Researcher: The target is a TlpA family protein disulfide reductase from Bacteroidota.

Its sequence is: MTDVKFLLIACTLITFGCSTPEAEHELLTGETRFNEPVPVFSKVTLSGETLTEADLKGKVTLVNFWATWCGPCIIETPDFVALQEEWKDRPFQIIGVSMDETGFEAVQPFVNDFMVNYPQILDEGPLADGFGGVWALPTTFLVDGDGQVQSSFLGLFPMEKRRDYLDKLVKELES

The starting design, a 72-residue minibinder, is: QIIKEEIEKGKLKLVMFYDKEDGSYYVNVYDDRASFKAKTYEEAIERAKKVAEQFEKEMPDDDIKIKSFTIQ

Computed backbone of the complex, before any changes:
Amino acid sequence: MTDVKFLLIACTLITFGCSTPEAEHELLTGETRFNEPVPVFSKVTLSGETLTEADLKGKVTLVNFWATWCGPCIIETPDFVALQEEWKDRPFQIIGVSMDETGFEAVQPFVNDFMVNYPQILDEGPLADGFGGVWALPTTFLVDGDGQVQSSFLGLFPMEKRRDYLDKLVKELES
Amino acid sequence: QIIKEEIEKGKLKLVMFYDKEDGSYYVNVYDDRASFKAKTYEEAIERAKKVAEQFEKEMPDDDIKIKSFTIQ
């Protein structure tokens, strides 16, 4: 007569494990956790390639909403460029989503000046809404290998405090 | 003209200025961690409330007060 206790424990553990990921760290100011699929999209990049939500599958992706007139966006860009270069052979990518009203005309000079090494697409209104709204810049969304938006970061991306967590997610895909 | 405005509750502070050349309100969080651009004063206020919510700051029951002043 030992099976009832095991069933209750197993159901409880399965239920908790299925409802939300365990919080591995305290949320930072401006960090929001959620679990939603990345919106469906198809965009032509600055370099002329087509990028879709399917291209996020199998990689940890930082989707960075920014603009050339946004001071803090400029401040954080070197950290993103460095991370993209360091992890270029890993299942990891950064995608820049410009909210500049003049589109790629504004973006191209910035990309040249800062030697940005990751794809750039334009918001054009619907993409930010699909992620649940972007109210200030920069805003960065963390997308896992299954195409689920796990969190957002309003303001400067907390590279120092989140690099190890990103590394953990990427290592899970390398396994 | 520079319109500087502050939100005291929760220590979130925003500074706003109007750029006549492009007709937009540029709003910066005081500690320079985030910014946005709005076409109207009303939009700027509404987005400021959204920004406060995303920083997990409770807004007071009163409206957020954004006041203008001249900076020299």

Where does it sit on the target?

Modeller: On a site made mostly of loops, including target residues Thr29, Gly30, Trp69, Glu101 and Trp135 to Leu137, along with Leu154 to Leu156. Every verdict on binding here comes from a prediction, and the structures too are computed rather than measured.

The binder's fourth strand makes a backbone hydrogen bond from Ser35 to target Leu137 and rests Phe36 on target Ala136. Binder Arg33 bonds backbone to backbone with target Leu156, binder Tyr26 and Lys37 lie against target Trp69, and binder Lys39 forms a salt bridge with target Glu101. From the binder's helix, Arg47, Lys50 and Val51 meet target Trp135, while Gln54 and Phe55 meet target Leu154.

Researcher: Does the S35D, F55P variant bind more tightly or more loosely than the start?

Modeller: Far more loosely, by prediction. No reliable pose emerges, so the reasons are inferred. Aspartate brings a charge to the spot where the binder's strand pairs with target Leu137, and shielding a charge from water is costly. Proline can distort the helix, and it removes the ring that covers target Thr29, Gly30 and Leu154. The start remains the current lead.

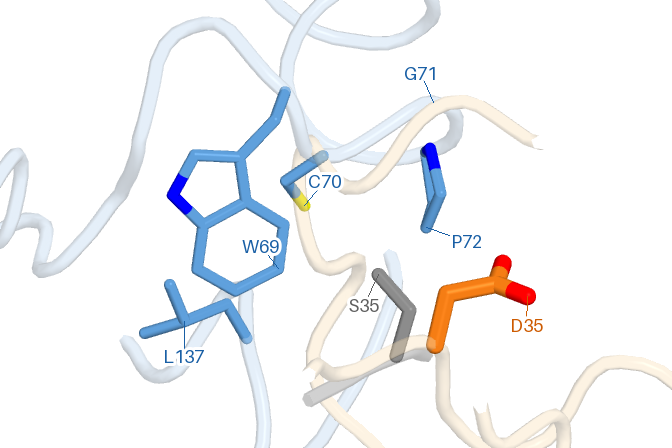
S35D laid onto the earlier design's pose, with the old side chain gray, the new one orange, and target residues including Trp69, Pro72 and Leu137 blue. Here and below, any dashes link polar atoms that lie close in one sampled model; the text goes by what most predictions agree on, which may be fewer bonds.

Researcher: True or false: R33N with A34W would favor binding.

Modeller: False; it is predicted to disfavor binding, and its placement is uncertain. Binder Arg33 holds target Leu156 through its backbone, which asparagine could also do. Binder Ala34 only grazes target Pro72, Ala136 to Pro138 and Gly155, so tryptophan may be too large for that gap.

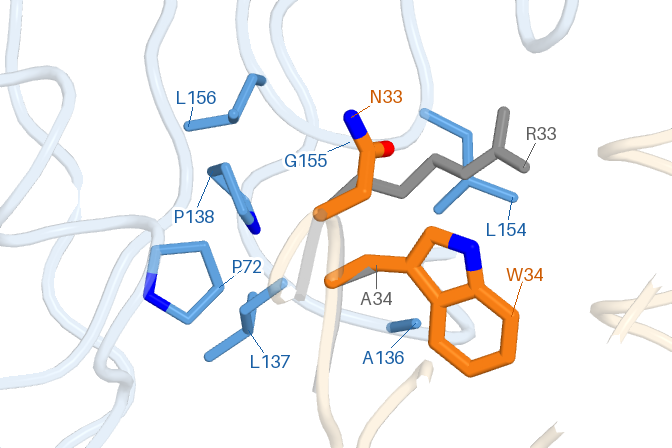
R33N and A34W with target Pro72, Leu137, Gly155 and Leu156.

Researcher: What is the net effect of A34Y, K37M and V51M?

Modeller: A large net loss in predicted binding, with no dependable pose. Another aromatic ring at binder position 34 again suggests crowding. However, the methionines replace side chains that rest on target Trp69 and Trp135, so they may share the blame.

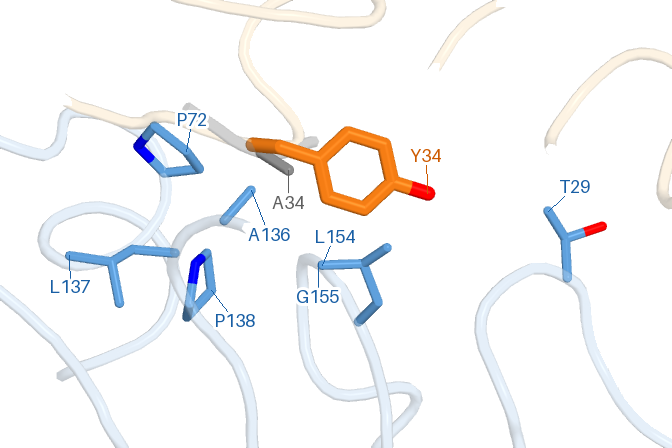
A34Y with target Pro72, Leu137, Pro138 and Leu154.

Researcher: Is binding tighter or looser with F36H, R47K and K50E?

Modeller: Much looser in the model, which cannot settle on a placement. Histidine offers target Ala136 a more polar ring than phenylalanine does. Lysine may not reproduce binder Arg47's hydrogen bond to the backbone of target Trp135, and glutamate probably suits that tryptophan's electron-rich ring less than binder Lys50 does.

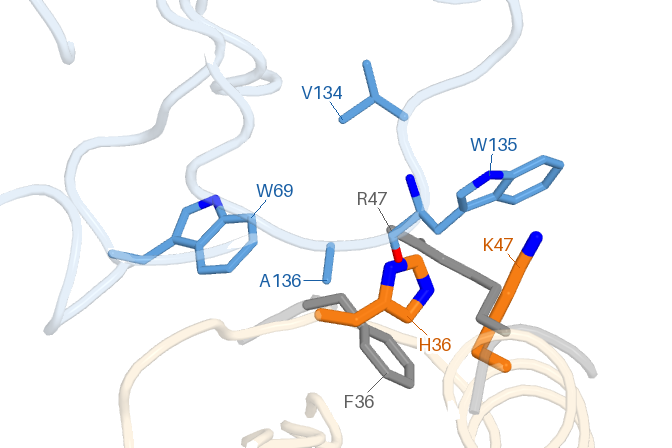
F36H and R47K with target Trp69, Val134, Trp135 and Ala136.

Researcher: True or false: V29T, S35A and Q54A together would favor binding.

Modeller: True, as predicted, and this variant becomes the current lead. Binder Ala35 keeps the backbone bond to target Leu137 and sets its methyl against target Pro72. Binder position 54 trades glutamine's packing on target Leu154 for a backbone hydrogen bond with target Gly30, perhaps because a shorter side chain lets the helix approach. Binder Val51 loses contact with target Trp135, and binder position 29 has no lasting contact either way. No single edit can take the credit.

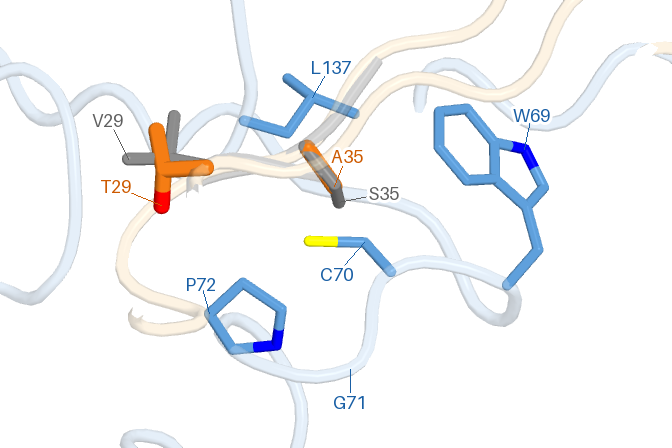
S35A and V29T with target Trp69, Pro72 and Leu137.

Researcher: What net effect do A35W and K37H have on the current lead?

Modeller: A large computed loss in binding, without a trustworthy pose. Tryptophan probably cannot fit where binder Ala35 meets target Pro72. In the current lead, binder Lys37 both lies along target Trp69 and forms a salt bridge with target Glu101, a double role that a shorter, mostly neutral histidine is unlikely to fill.

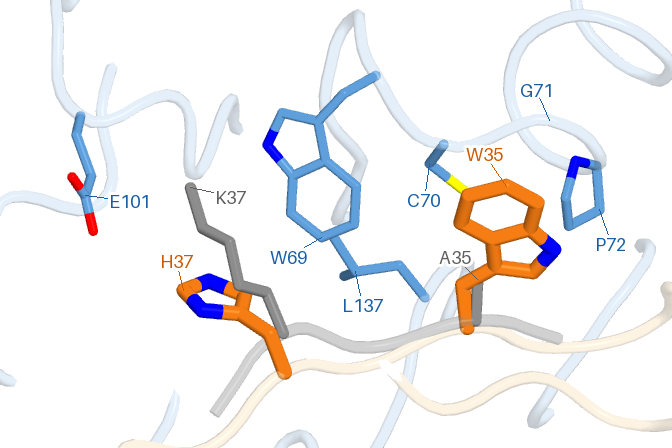
A35W and K37H with target Trp69, Pro72, Glu101 and Leu137.

Researcher: Does K20E with A35S bind more tightly or more loosely?

Modeller: Neither; it is expected to bind about as well, so the current lead stays. Binder Ser35 keeps the contacts with target Leu137 and Pro72 and adds target Cys70. Binder Lys57 gains a hydrogen bond to the backbone of target Leu27, while binder position 20 stays out of the interface. Serine and alanine both seem to fit, which suggests that S35A alone does not account for the earlier gain.

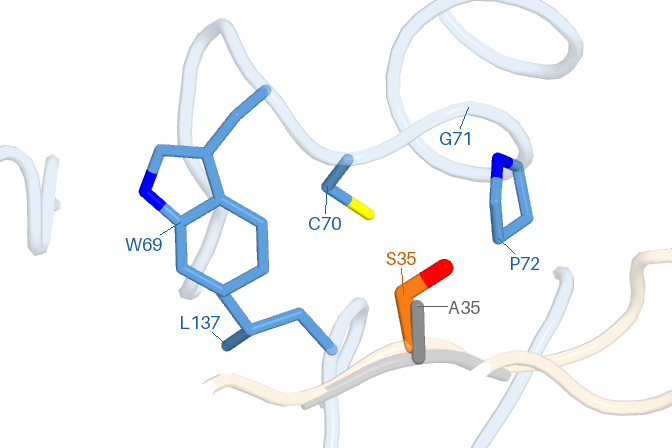
A35S with target Cys70, Pro72 and Leu137.

Researcher: True or false: A35I with F36N would favor binding.

Modeller: False; predicted binding falls sharply. Binder Ile35 keeps the backbone bond and touches target Trp69 and Cys70 as well as Pro72, and binder Asn36 still meets target Ala136. But binder Lys37 loses its salt bridge, and binder Arg47 moves its hydrogen bond from target Trp135 to Val134. The branched isoleucine may nudge the strand, and asparagine is probably a poor substitute for a nonpolar ring.

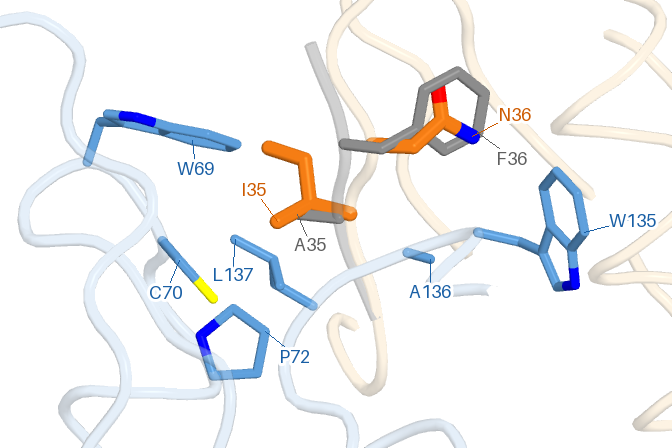
A35I and F36N with target Trp69, Cys70, Pro72 and Ala136.

Researcher: What is the net effect of I2R and M59A?

Modeller: A net gain in predicted binding, and both edits join the current lead. Binder position 2 is in the first strand and position 59 in a loop. Neither holds a steady contact with the target before or after, so the contacts do not explain the gain.

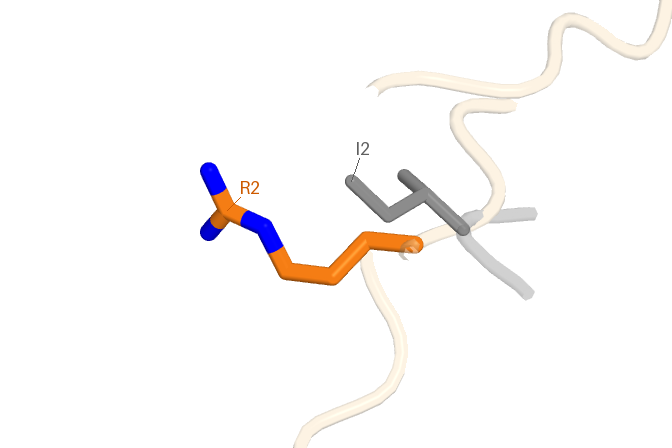
I2R, with no target residue near enough to draw.

Researcher: Do R33V, A35F and K37M tighten or loosen binding?

Modeller: They loosen it greatly in the model. The backbone bonds at binder positions 33 and 35 survive, with valine adding packing on target Leu156 and phenylalanine spreading over target Trp69, Cys70 and Pro72. Yet binder Met37 gives up target Trp69 and only brushes Glu101, and binder Tyr26 also leaves that tryptophan. The added packing apparently cannot repay those losses.

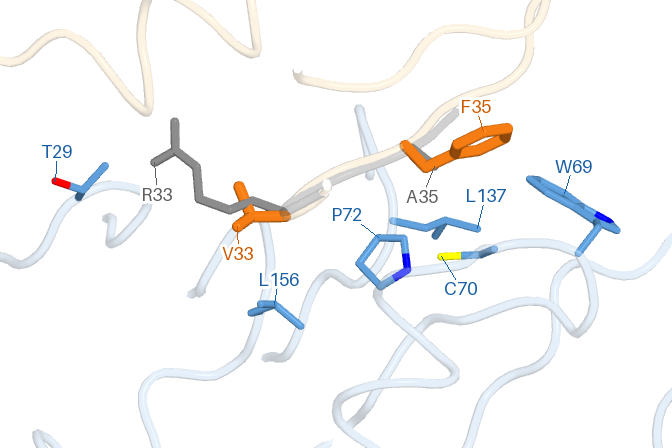
A35F and R33V with target Trp69, Pro72, Leu137 and Leu156.

Researcher: True or false: E5Y with D32N would favor binding.

Modeller: True, by prediction, and both are carried forward. Binder position 5, in the first strand, has no persistent contact. Binder loop residue 32 skims target Pro72, Ile75 and Leu156 before and after, losing only a faint touch on Gly71. A neutral amide may suit those nonpolar neighbors better than a charge, but the contacts do not establish the cause.

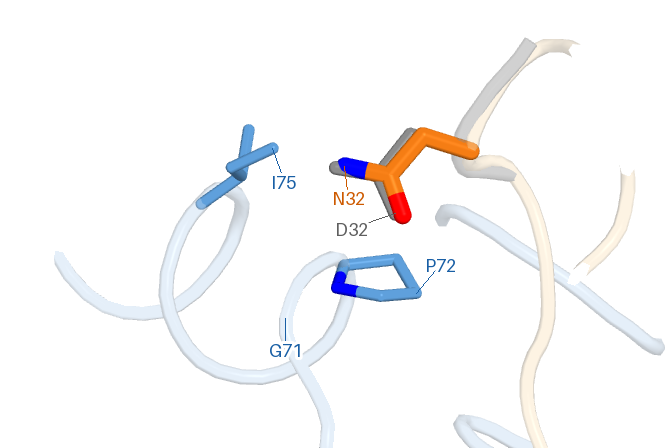
D32N with target Gly71, Pro72 and Ile75.

Researcher: What is the net result of E6L, Y30E and K67R?

Modeller: Essentially no net effect on computed binding, so the current lead is unchanged. These binder positions, in the first strand, a loop and the fifth strand, do not engage the target with either the old or the new side chains.

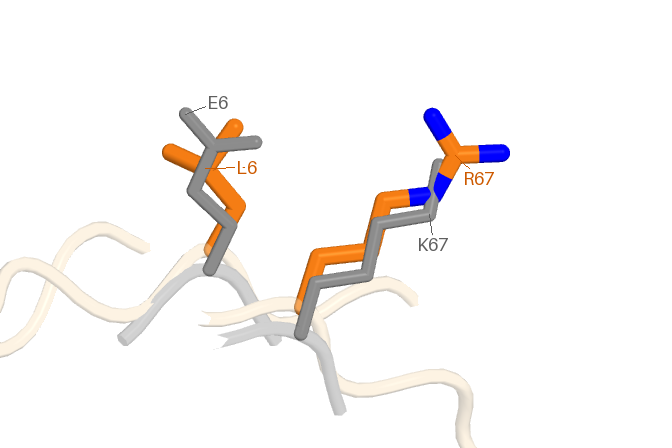
E6L and K67R, with no target residue within drawing range.

Researcher: Does the K37F, K50Y variant bind more tightly or more loosely?

Modeller: More loosely, the prediction says. Binder Phe37 lies against target Trp69 and Glu101 but cannot form lysine's salt bridge. Binder Tyr50 keeps target Trp135 and reaches target Leu154, while binder Ala54 loses the contact it has with that leucine in the current lead. The missing charge pair is a plausible cause, though either edit could contribute.

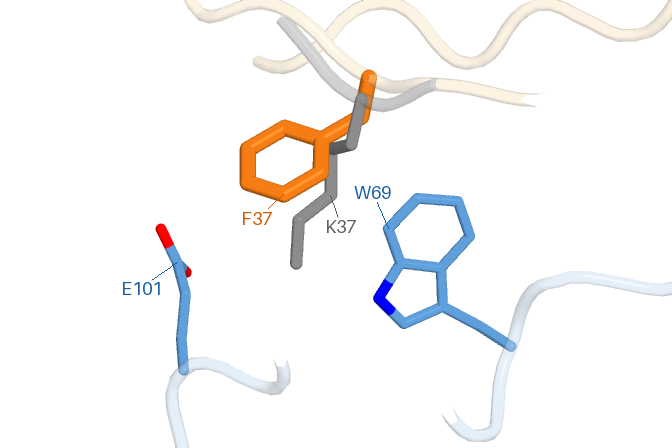
K37F with target Trp69 and Glu101.

Researcher: True or false: K50P with V51E would favor binding.

Modeller: False; it strongly disfavors modelled binding. In the current lead, binder Lys50 rests on target Trp135 and binder Val51 on target Leu154. Both contacts vanish and the binder shifts. Its Ala35 leaves target Pro72 and its Ala54 leaves target Gly30 and Leu154, although its Arg33 gains packing on target Leu156. Proline probably disrupts the helix, while glutamate puts a charge in a nonpolar spot.

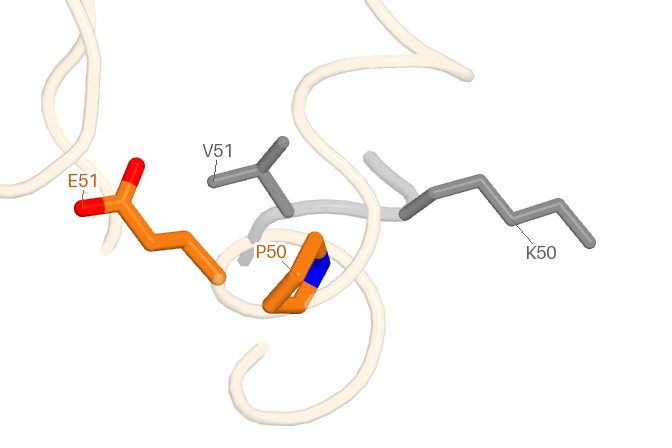
V51E and K50P, with the old binder laid onto the new pose and no target residue close enough to draw.

Researcher: What is the net effect of N32Q, A34I and K37G?

Modeller: A large net loss in expected binding. Binder Gln32 stays as peripheral as asparagine. Binder Ile34 presses on target Leu154 and Gly155, which alanine only grazes, and binder Arg33 gains packing on target Leu156, but binder Ala54 loses target Leu154. Binder Gly37 has no salt bridge and scarcely reaches target Trp69. Glycine may also loosen the strand.

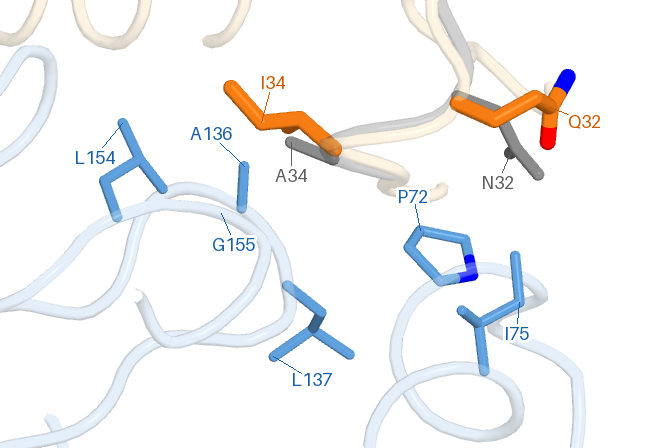
A34I and N32Q with target Pro72, Ile75, Leu154 and Gly155.

Researcher: Which design is best overall?

Modeller: The one carrying I2R, E5Y, V29T, D32N, S35A, Q54A and M59A, which is predicted to bind far better than the start.

Its sequence is: QRIKYEIEKGKLKLVMFYDKEDGSYYVNTYDNRAAFKAKTYEEAIERAKKVAEAFEKEAPDDDIKIKSFTIQ

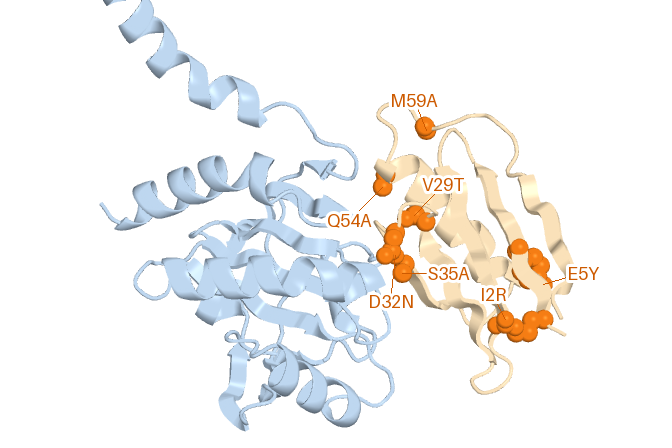
The final complex, with the target pale blue, the binder pale orange and side chains that differ from the start as orange spheres.

Researcher: What does this target want from a binder?

Modeller: The predictions favor backbone hydrogen bonds from binder positions 33 and 35 to target Leu156 and Leu137, with small side chains nearby: alanine at binder position 34, and alanine or serine at 35. They favor keeping binder Phe36 on target Ala136, and a long, positive side chain like binder Lys37 that serves both target Trp69 and Glu101, supported by binder Tyr26 and Lys39.

On the binder's helix, the favored design has Arg47 and Lys50 at target Trp135, and nonpolar Val51, Ala54 and Phe55 around target Leu154, with the alanine's backbone bonded to target Gly30. A neutral residue at binder position 32 may help.

The predictions argue against bulk at binder positions 34 and 35, negative charge at 35, 50 or 51, polar replacements at 36, losing the lysine at 37, and proline in the helix. Since the edits all come in combination, these preferences are inferences, and extra contacts alone do not ensure better predicted binding.